Q: The target is a methyltransferase from Actinomycetota.

Target sequence: MTSRILLFDPVERFVAGTVGQPGERTFFIQARNGSRLISVSLEKSQVQALADRLIYMLREIKQSDPTIAIPKIARDDAPLDTPIEEEFRVGVIGIAFDDSRQLIQIDLQAVSDNDQEEPDFIDVDDLSGDQDILRVLISPSVADQFSKRALTVVSAGRLPCPFCGGPIDIRGHLCPRANGYRR

Starting minibinder: MEYKFILLKLPGGKYFDYLNIEPKPDESLEEYIRRIEKAARRSFSSFGEEFEEVLEEFLRELR

The two are predicted to dock like this:
């Protein structure tokens, strides 16, 4: 029961995706090098936030050193790699840019078991406070690619409204065409 | 859901950022700060003294 850093440096494929039916989708992030595949599960809001913060970071990188090239690379529209087996559920996400290596480090830390109210009867592992981490090192170009797919995946999880074409969350939406004349 | 984003920006283009670390119900400020510090050190302590200085400044501002 030793905490691990599952390191991909650099990663060959790093993508967000979903499994399940519309409205009941489970979000995953995958890292793959050759036959080595790690999948972690997380919330839609975590995927959205990671993508937004990476985009912000890329802007900051370019502003701070305009000589840094961020070449566009082809979109990755391929399905998630199989088998899709959750290694852990993501809690805290950390990102950093290392300018000496020109790589972005993304850490996806497992949720802490001590954050739950479930009782422990006899468990000597309570002394281990460290969570597993999926750590990937990616270029700015790969971060841009990842973020664009991630935002598409997040938007695709909403059902389109038949009246306005706007996304519907399973919890609802305010449709301007269904609830008013002036519109 | 509210997310606490922690942006630590250094000269020379290094950046540190945190996502999805919000206070728990009934968590004291000091307990929350210790969780932030632990998570940050787990991820970025390998960046050395530069990270430690930025983390100390950030933690001081939280208090």
């Amino acid at each position: 029961m030793t905490s691990r850093i599952l390191l991909f440096d650099p990663v060959e494929r790093f993508v967000a995706g979903t499994v399940g039916q519309p409205g009941e989708r489970t979000f995953f992030i995958q890292a793959r090098n050759g036959s080595r595949l790690i999948s972690v599960s997380l919330e839609k809001s975590q995927v959205q936030a990671l993508a937004d913060r990476l985009i912000y970071m890329l802007r900051e990188i370019k502003q701070s050193d305009p000589t840094i090239a961020i070449p566009k690379i082809a979109r990755d529209d391929a399905p998630l790699d199989t088998p899709i087996e959750e290694e852990f559920r993501v809690g805290v996400i950390g990102i950093a840019f290392d300018d000496s290596r020109q790589l972005i480090q993304i850490d996806l830390q497992a949720v802490s078991d001590n954050d739950q109210e479930e009782p422990d009867f006899i468990d000597v592992d309570d002394l281990s406070g460290d969570q597993d981490i999926l750590r990937v090192l990616i270029s700015p170009s790969v971060a841009d690619q990842f973020s664009k797919r991630a935002l598409t995946v997040v938007s695709a999880g909403r059902l389109p409204c038949p009246f306005c074409g706007g996304p519907i969350d399973i919890r609802g939406h305010l449709c301007p065409r269904a609830n008013g004349y002036r519109r | 859901m509210e997310y606490k984003f922690i942006l630590l920006k250094l000269p020379g283009g290094k950046y540190f950022d945190y996502l999805n670390i919000e206070p728990k119900p009934d968590e004291s400020l000091e307990e929350y700060i210790r969780r932030i510090e632990k998570a940050a050190r787990r991820s970025f302590s390998s960046f050395g003294e530069e990270f430690e200085e930025v983390l100390e400044e950030f933690l001081r501002e939280l208090r």

A: All structures and binding changes here are computational predictions, not observations.

Q: How would binding shift if the binder took on L8R and D17A?

A: It would probably strengthen, making this the working design. Binder D17 had a salt bridge to target R53 and a backbone hydrogen bond to I95; alanine only grazes I95 and A96. Position 8 makes no lasting contact, and salt bridges to target E60 and D99 disappear. Although binder A39 gains packing against target V92, the contacts don't explain the improvement.

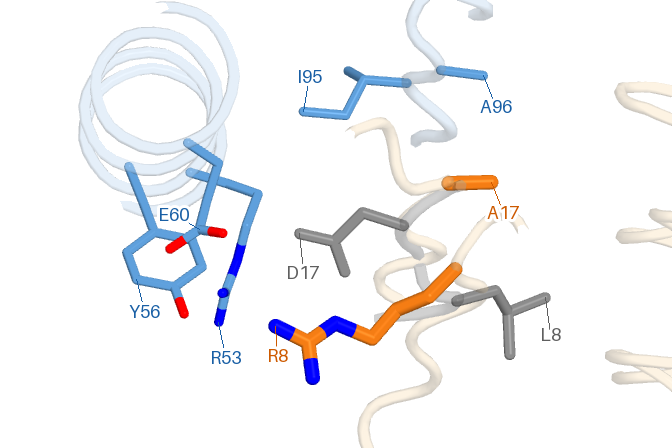
D17A and L8R near target R53, E60 and I95, with old side chains gray, new ones orange and target residues blue. Only one of the repeated predictions is pictured each time, with dashes for its possible hydrogen bonds; a bond that most other predictions lack is treated as absent in the text.

Q: Would A17M with K24S compromise the binder's hold?

A: Unlikely; it probably stays about the same, and the working design is unchanged. Methionine, like alanine, only brushes target I95, so its length seems to add little. Position 24 has no stable partner before or after.

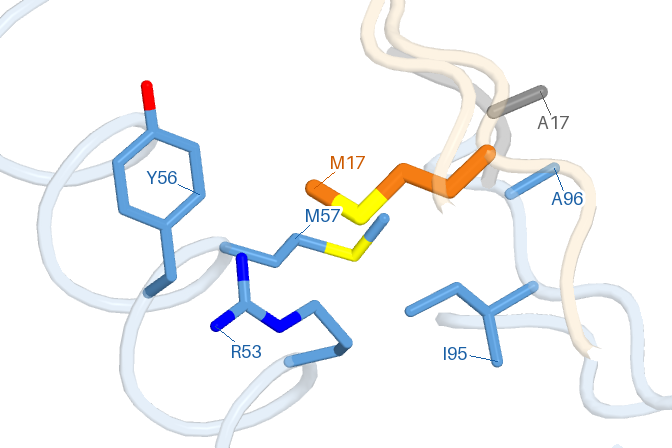
A17M beside target R53, I95 and A96.

Q: Are K14H and S43R together positive, negative or null for affinity?

A: Strongly negative, most likely, with no reliable placement of the binder. K14 merely skimmed target F97, but S43 hydrogen-bonded to target Q105, D107 and Q109. Arginine may be too bulky for that polar site, though neither replacement is isolated.

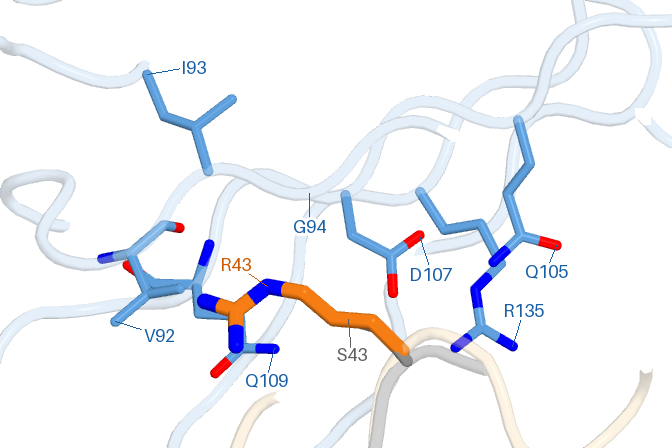
S43R, laid onto the earlier pose, among target Q105, D107 and Q109.

Q: What would P11G and N20A do to binding?

A: They would probably strengthen it, and both are carried forward. Position 11 stays out of contact, and A20 keeps asparagine's backbone hydrogen bond to target I93, which needs no particular side chain. Binder Y18 gains contact with target M57, perhaps because the loops settle differently.

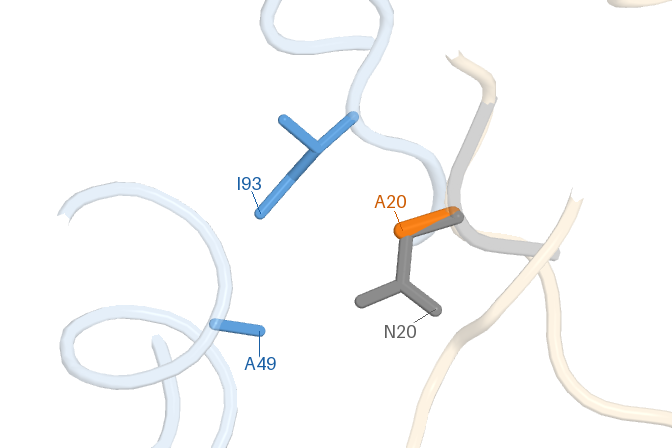
N20A near target A49 and I93.

Q: Would Y15I, K38R and F44L loosen the hold?

A: Yes, that is likely, so they are dropped. Binder F44 lay across target G94, I95 and A96, whereas leucine scarcely reaches A96. R38 stays positive but loses lysine's salt bridge to target D130. New contacts, including binder I15 against target D98, apparently don't compensate.

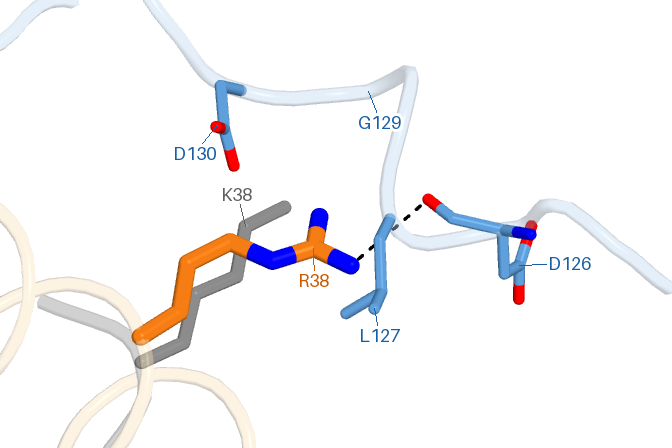
K38R near target L127, G129 and D130.

Q: How do K24R, R35Q and R42P rate for affinity?

A: Very negative, most likely. Binder positions 24 and 35 let go of target D115, costing K24's salt bridge. P42 keeps a backbone bond to target R135 but loses arginine's contacts with Q131 and I133. Proline may also distort the first helix, since it lacks a backbone amide hydrogen.

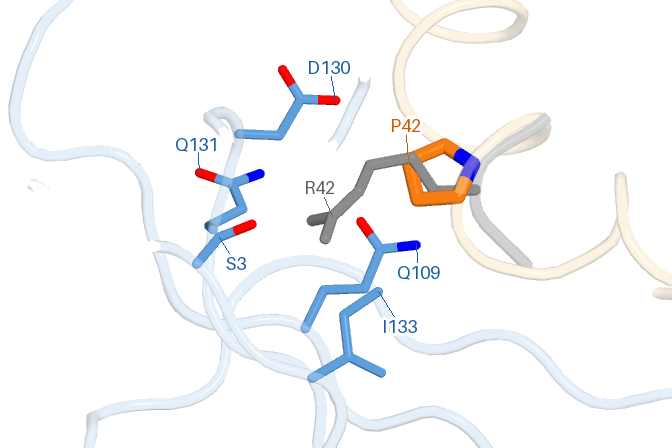
R42P beside target Q131 and I133.

Q: How would binding respond to K24Q, R42M and F44M?

A: It would likely weaken sharply. In the working design, K24 pairs with target D115, R42 meets Q131 and I133, and F44 covers G94 to A96. The variant has no trustworthy bound arrangement, possibly because separate supports are disturbed at once.

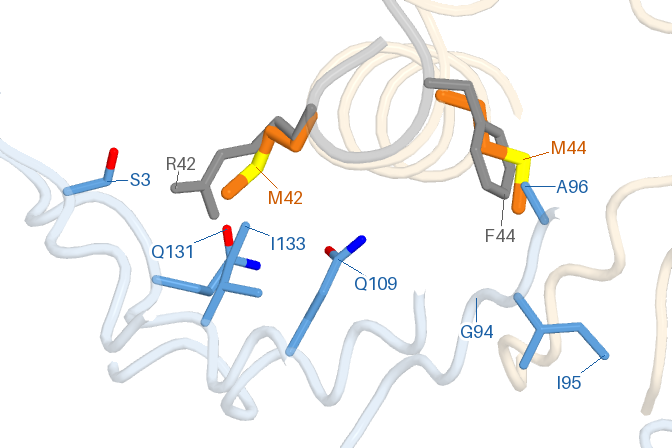
R42M and F44M with target G94, A96, Q131 and I133.

Q: Would Y15I with S43T compromise the hold?

A: Yes, probably. Position 15 loses its faint contacts. T43 rests against target G94 and D107 and keeps the backbone bond to Q105, but serine's hydrogen bonds to D107 and Q109 vanish. Binder A39 also loses target V92 and Q109. Threonine retains a hydroxyl, but its extra methyl may crowd the site.

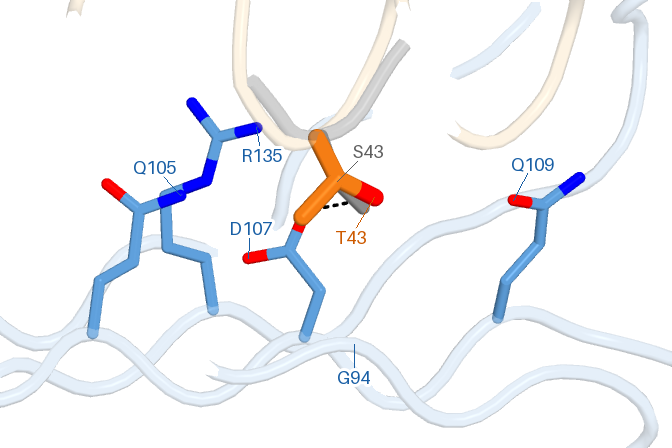
S43T among target G94, D107 and Q109.

Q: Is M1Y with K38T positive, negative or null?

A: Negative for affinity, most likely. Neither residue at position 1 engages the target, while threonine removes binder K38's salt bridge to target D130. That lost charge pair is the more plausible cause, and it also went missing in the step containing K38R.

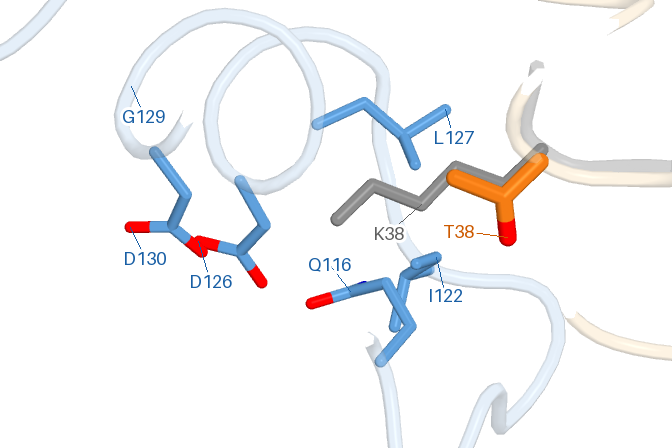
K38T near target G129 and D130.

Q: How would binding shift with M1I, R35Q and R42N?

A: It would likely weaken, so the working design stands. Position 1 stays free, and position 35 loses a light touch on target D115. N42 hydrogen-bonds to target Q109 and Q131 while retaining I133 and R135, so the contacts offer no clear explanation.

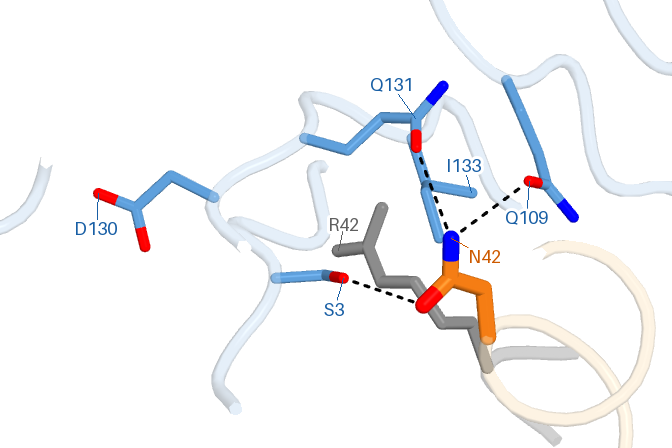
R42N beside target Q109, Q131 and I133.

Q: Would K4E, Y18L and E49D loosen the hold?

A: Unlikely; it would probably tighten, and this becomes the working design. Reversing the charge at binder position 4 creates a salt bridge to target R53, and as the binder shifts, its I6 and Y15 engage R53 too. That may outweigh the losses: L18 gives up tyrosine's packing against target R53, Y56, M57 and I95, and backbone bonds from binder positions 18 and 20 go. Position 49 remains outside the interface.

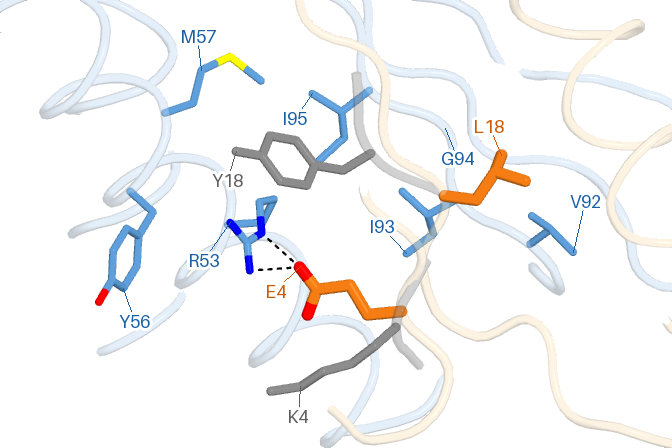
Y18L and K4E with target R53, Y56, M57 and I95.

Q: How do K9N, S43E and F47N rate for affinity?

A: Strongly negative, most likely, and the binder cannot be placed with confidence. K9 hardly met target E60, but F47 lay against target A96, D98 and Q105, and S43 bonded to D107 and Q109. Glutamate would put bulk and negative charge beside the acidic D107, a plausible problem alongside the loss of F47's ring.

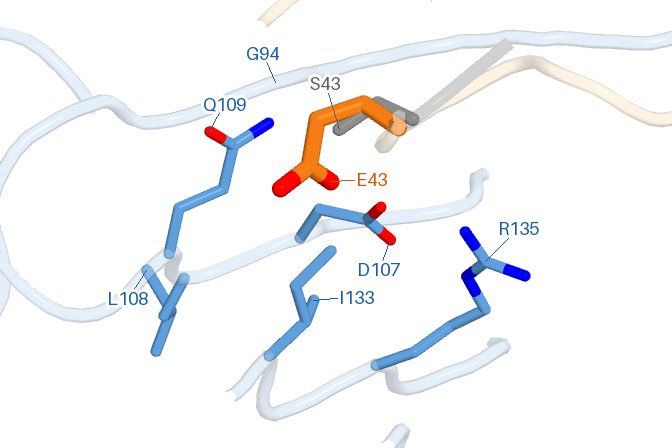
S43E, laid onto the earlier pose, near target D107, Q109 and R135.

Q: What would I6L and F16L do to binding?

A: They would likely weaken it. L16 still meets target A96, but L6 loses isoleucine's contact with target R53. Binder K14 and L19 also lose target D98 and L50, respectively. Both replacements stay hydrophobic, which suggests that shape matters on these strands.

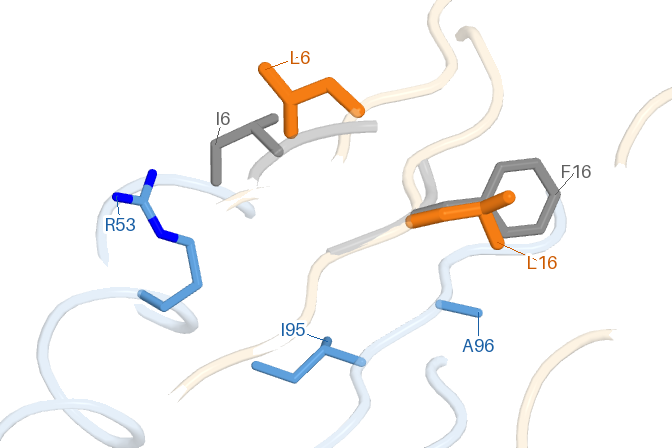
F16L and I6L near target R53, I95 and A96.

Q: Would E4T with F44L compromise the hold?

A: Yes, likely so. Threonine cannot keep the salt bridge to target R53, and leucine again gives up most of the packing across target G94 to A96. The binder shifts, gaining contacts through its Y3, F5 and L7, while its I6 and Y15 leave R53. Glycine's lack of a side chain may leave a flat patch better suited to a ring.

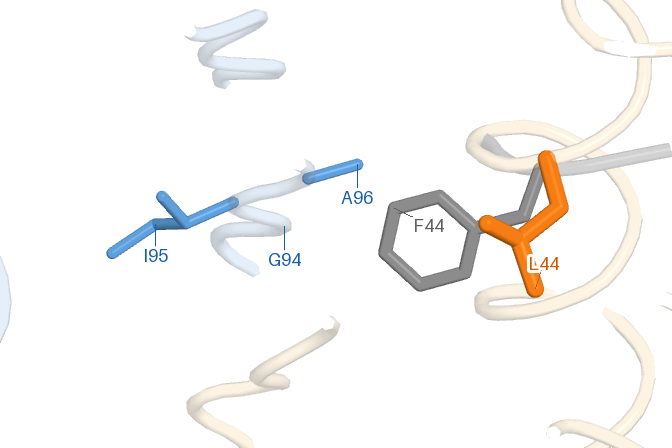
F44L over target G94, I95 and A96.

Q: Are L10K, Y15R and R42S positive, negative or null?

A: Positive for affinity, most likely, and they enter the working design. R15 trades tyrosine's contacts with target R53, M57 and F97 for a salt bridge to E60. K10 loses leucine's packing, and S42 keeps only glancing contacts around target Q131 and I133. Meanwhile binder K14, A17 and L18 gain contacts with target F97, R53 and V92, respectively. The gain may come from this rearrangement, but no single replacement can be credited.

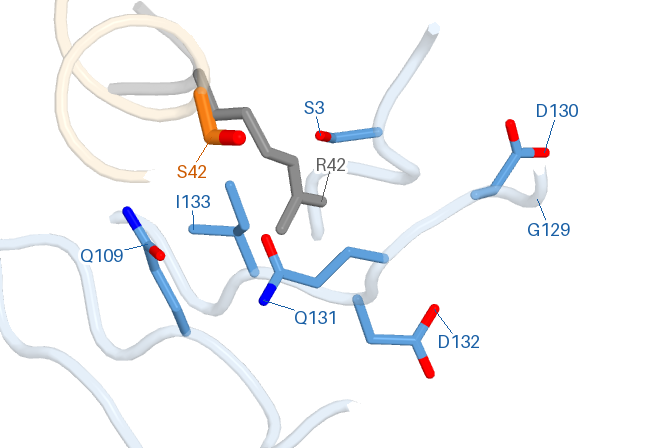
R42S beside target Q109, Q131 and I133.

Q: How would binding shift with M1Y, A20G and A39R?

A: It would likely weaken. R39 keeps alanine's contacts and adds hydrogen bonds to target S112 and Q131 and a salt bridge to D115, so contacts alone don't explain it. Position 1 moves from target A49 to S45, and G20, which only brushes target V92, might make its loop too flexible.

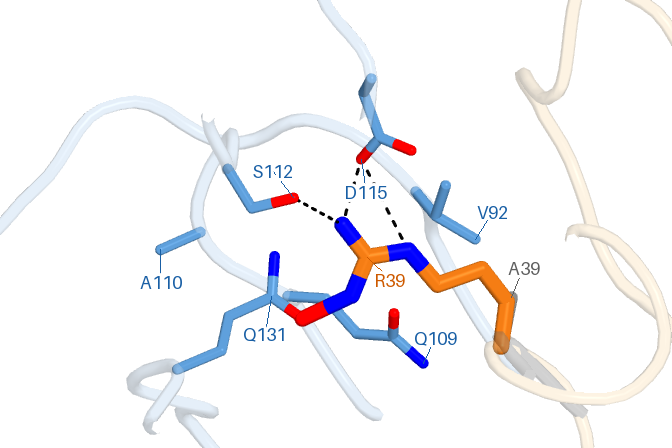
A39R among target V92, S112, D115 and Q131.

Q: Would L19W with S42H loosen the hold?

A: Yes, probably by a large margin. W19 retains leucine's target partners A49, R53, I93 and I95, while H42 engages target D130, Q131 and I133. However, the binder shifts and its K14 loses a hydrogen bond to the target's F97 backbone. The larger side chains may fit only by displacing the rest of the interface.

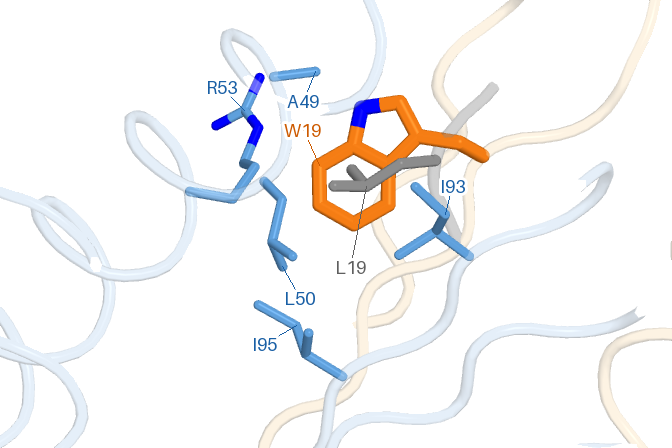
L19W against target A49, R53, I93 and I95.

Q: Which design comes out best overall?

A: The working design carrying K4E, L8R, L10K, P11G, Y15R, D17A, Y18L, N20A, R42S and E49D. It is predicted to bind far better than the start, with a confidently modelled interface.

Final sequence: MEYEFILRKKGGGKRFALLAIEPKPDESLEEYIRRIEKAARSSFSSFGDEFEEVLEEFLRELR

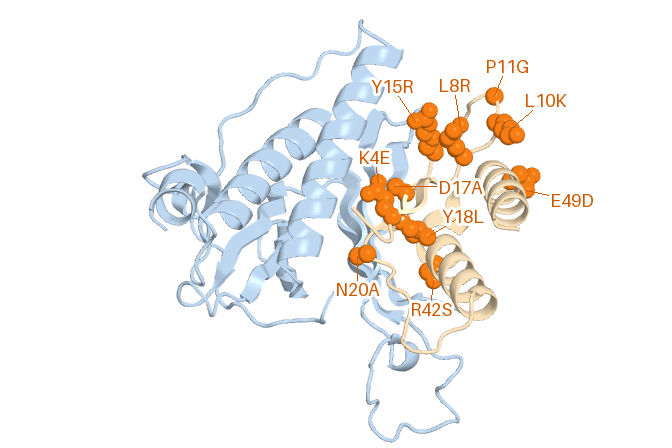
The final complex, with the target pale blue, the binder pale orange and side chains that differ from the start as orange spheres.

Q: What does this target want from a binder?

A: The predictions favor pairing with the target's strand, through backbone bonds from binder A17 and L19 to target I95 and I93. Alanine suffices at 17, while leucine at 19 supplies hydrophobic packing. On the binder's first helix, they favor a small A39 against target V92, serine at 43 bonding to target D107 and Q109, and aromatic F44 and F47 around target A96.

Around that core, they favor complementary charges: binder E4, supported by I6, at target R53, and binder K14, R15 and R35 at target D99, E60 and D115, respectively. Lysine at 38 seems worth keeping, though its salt bridge is absent from the final interface, and serine is enough at 42.

The predictions argue against larger residues at binder position 43, losing the ring at 44, proline at 42, and added bulk at 19 and 42 together. Because every step combines replacements, these preferences remain inferences.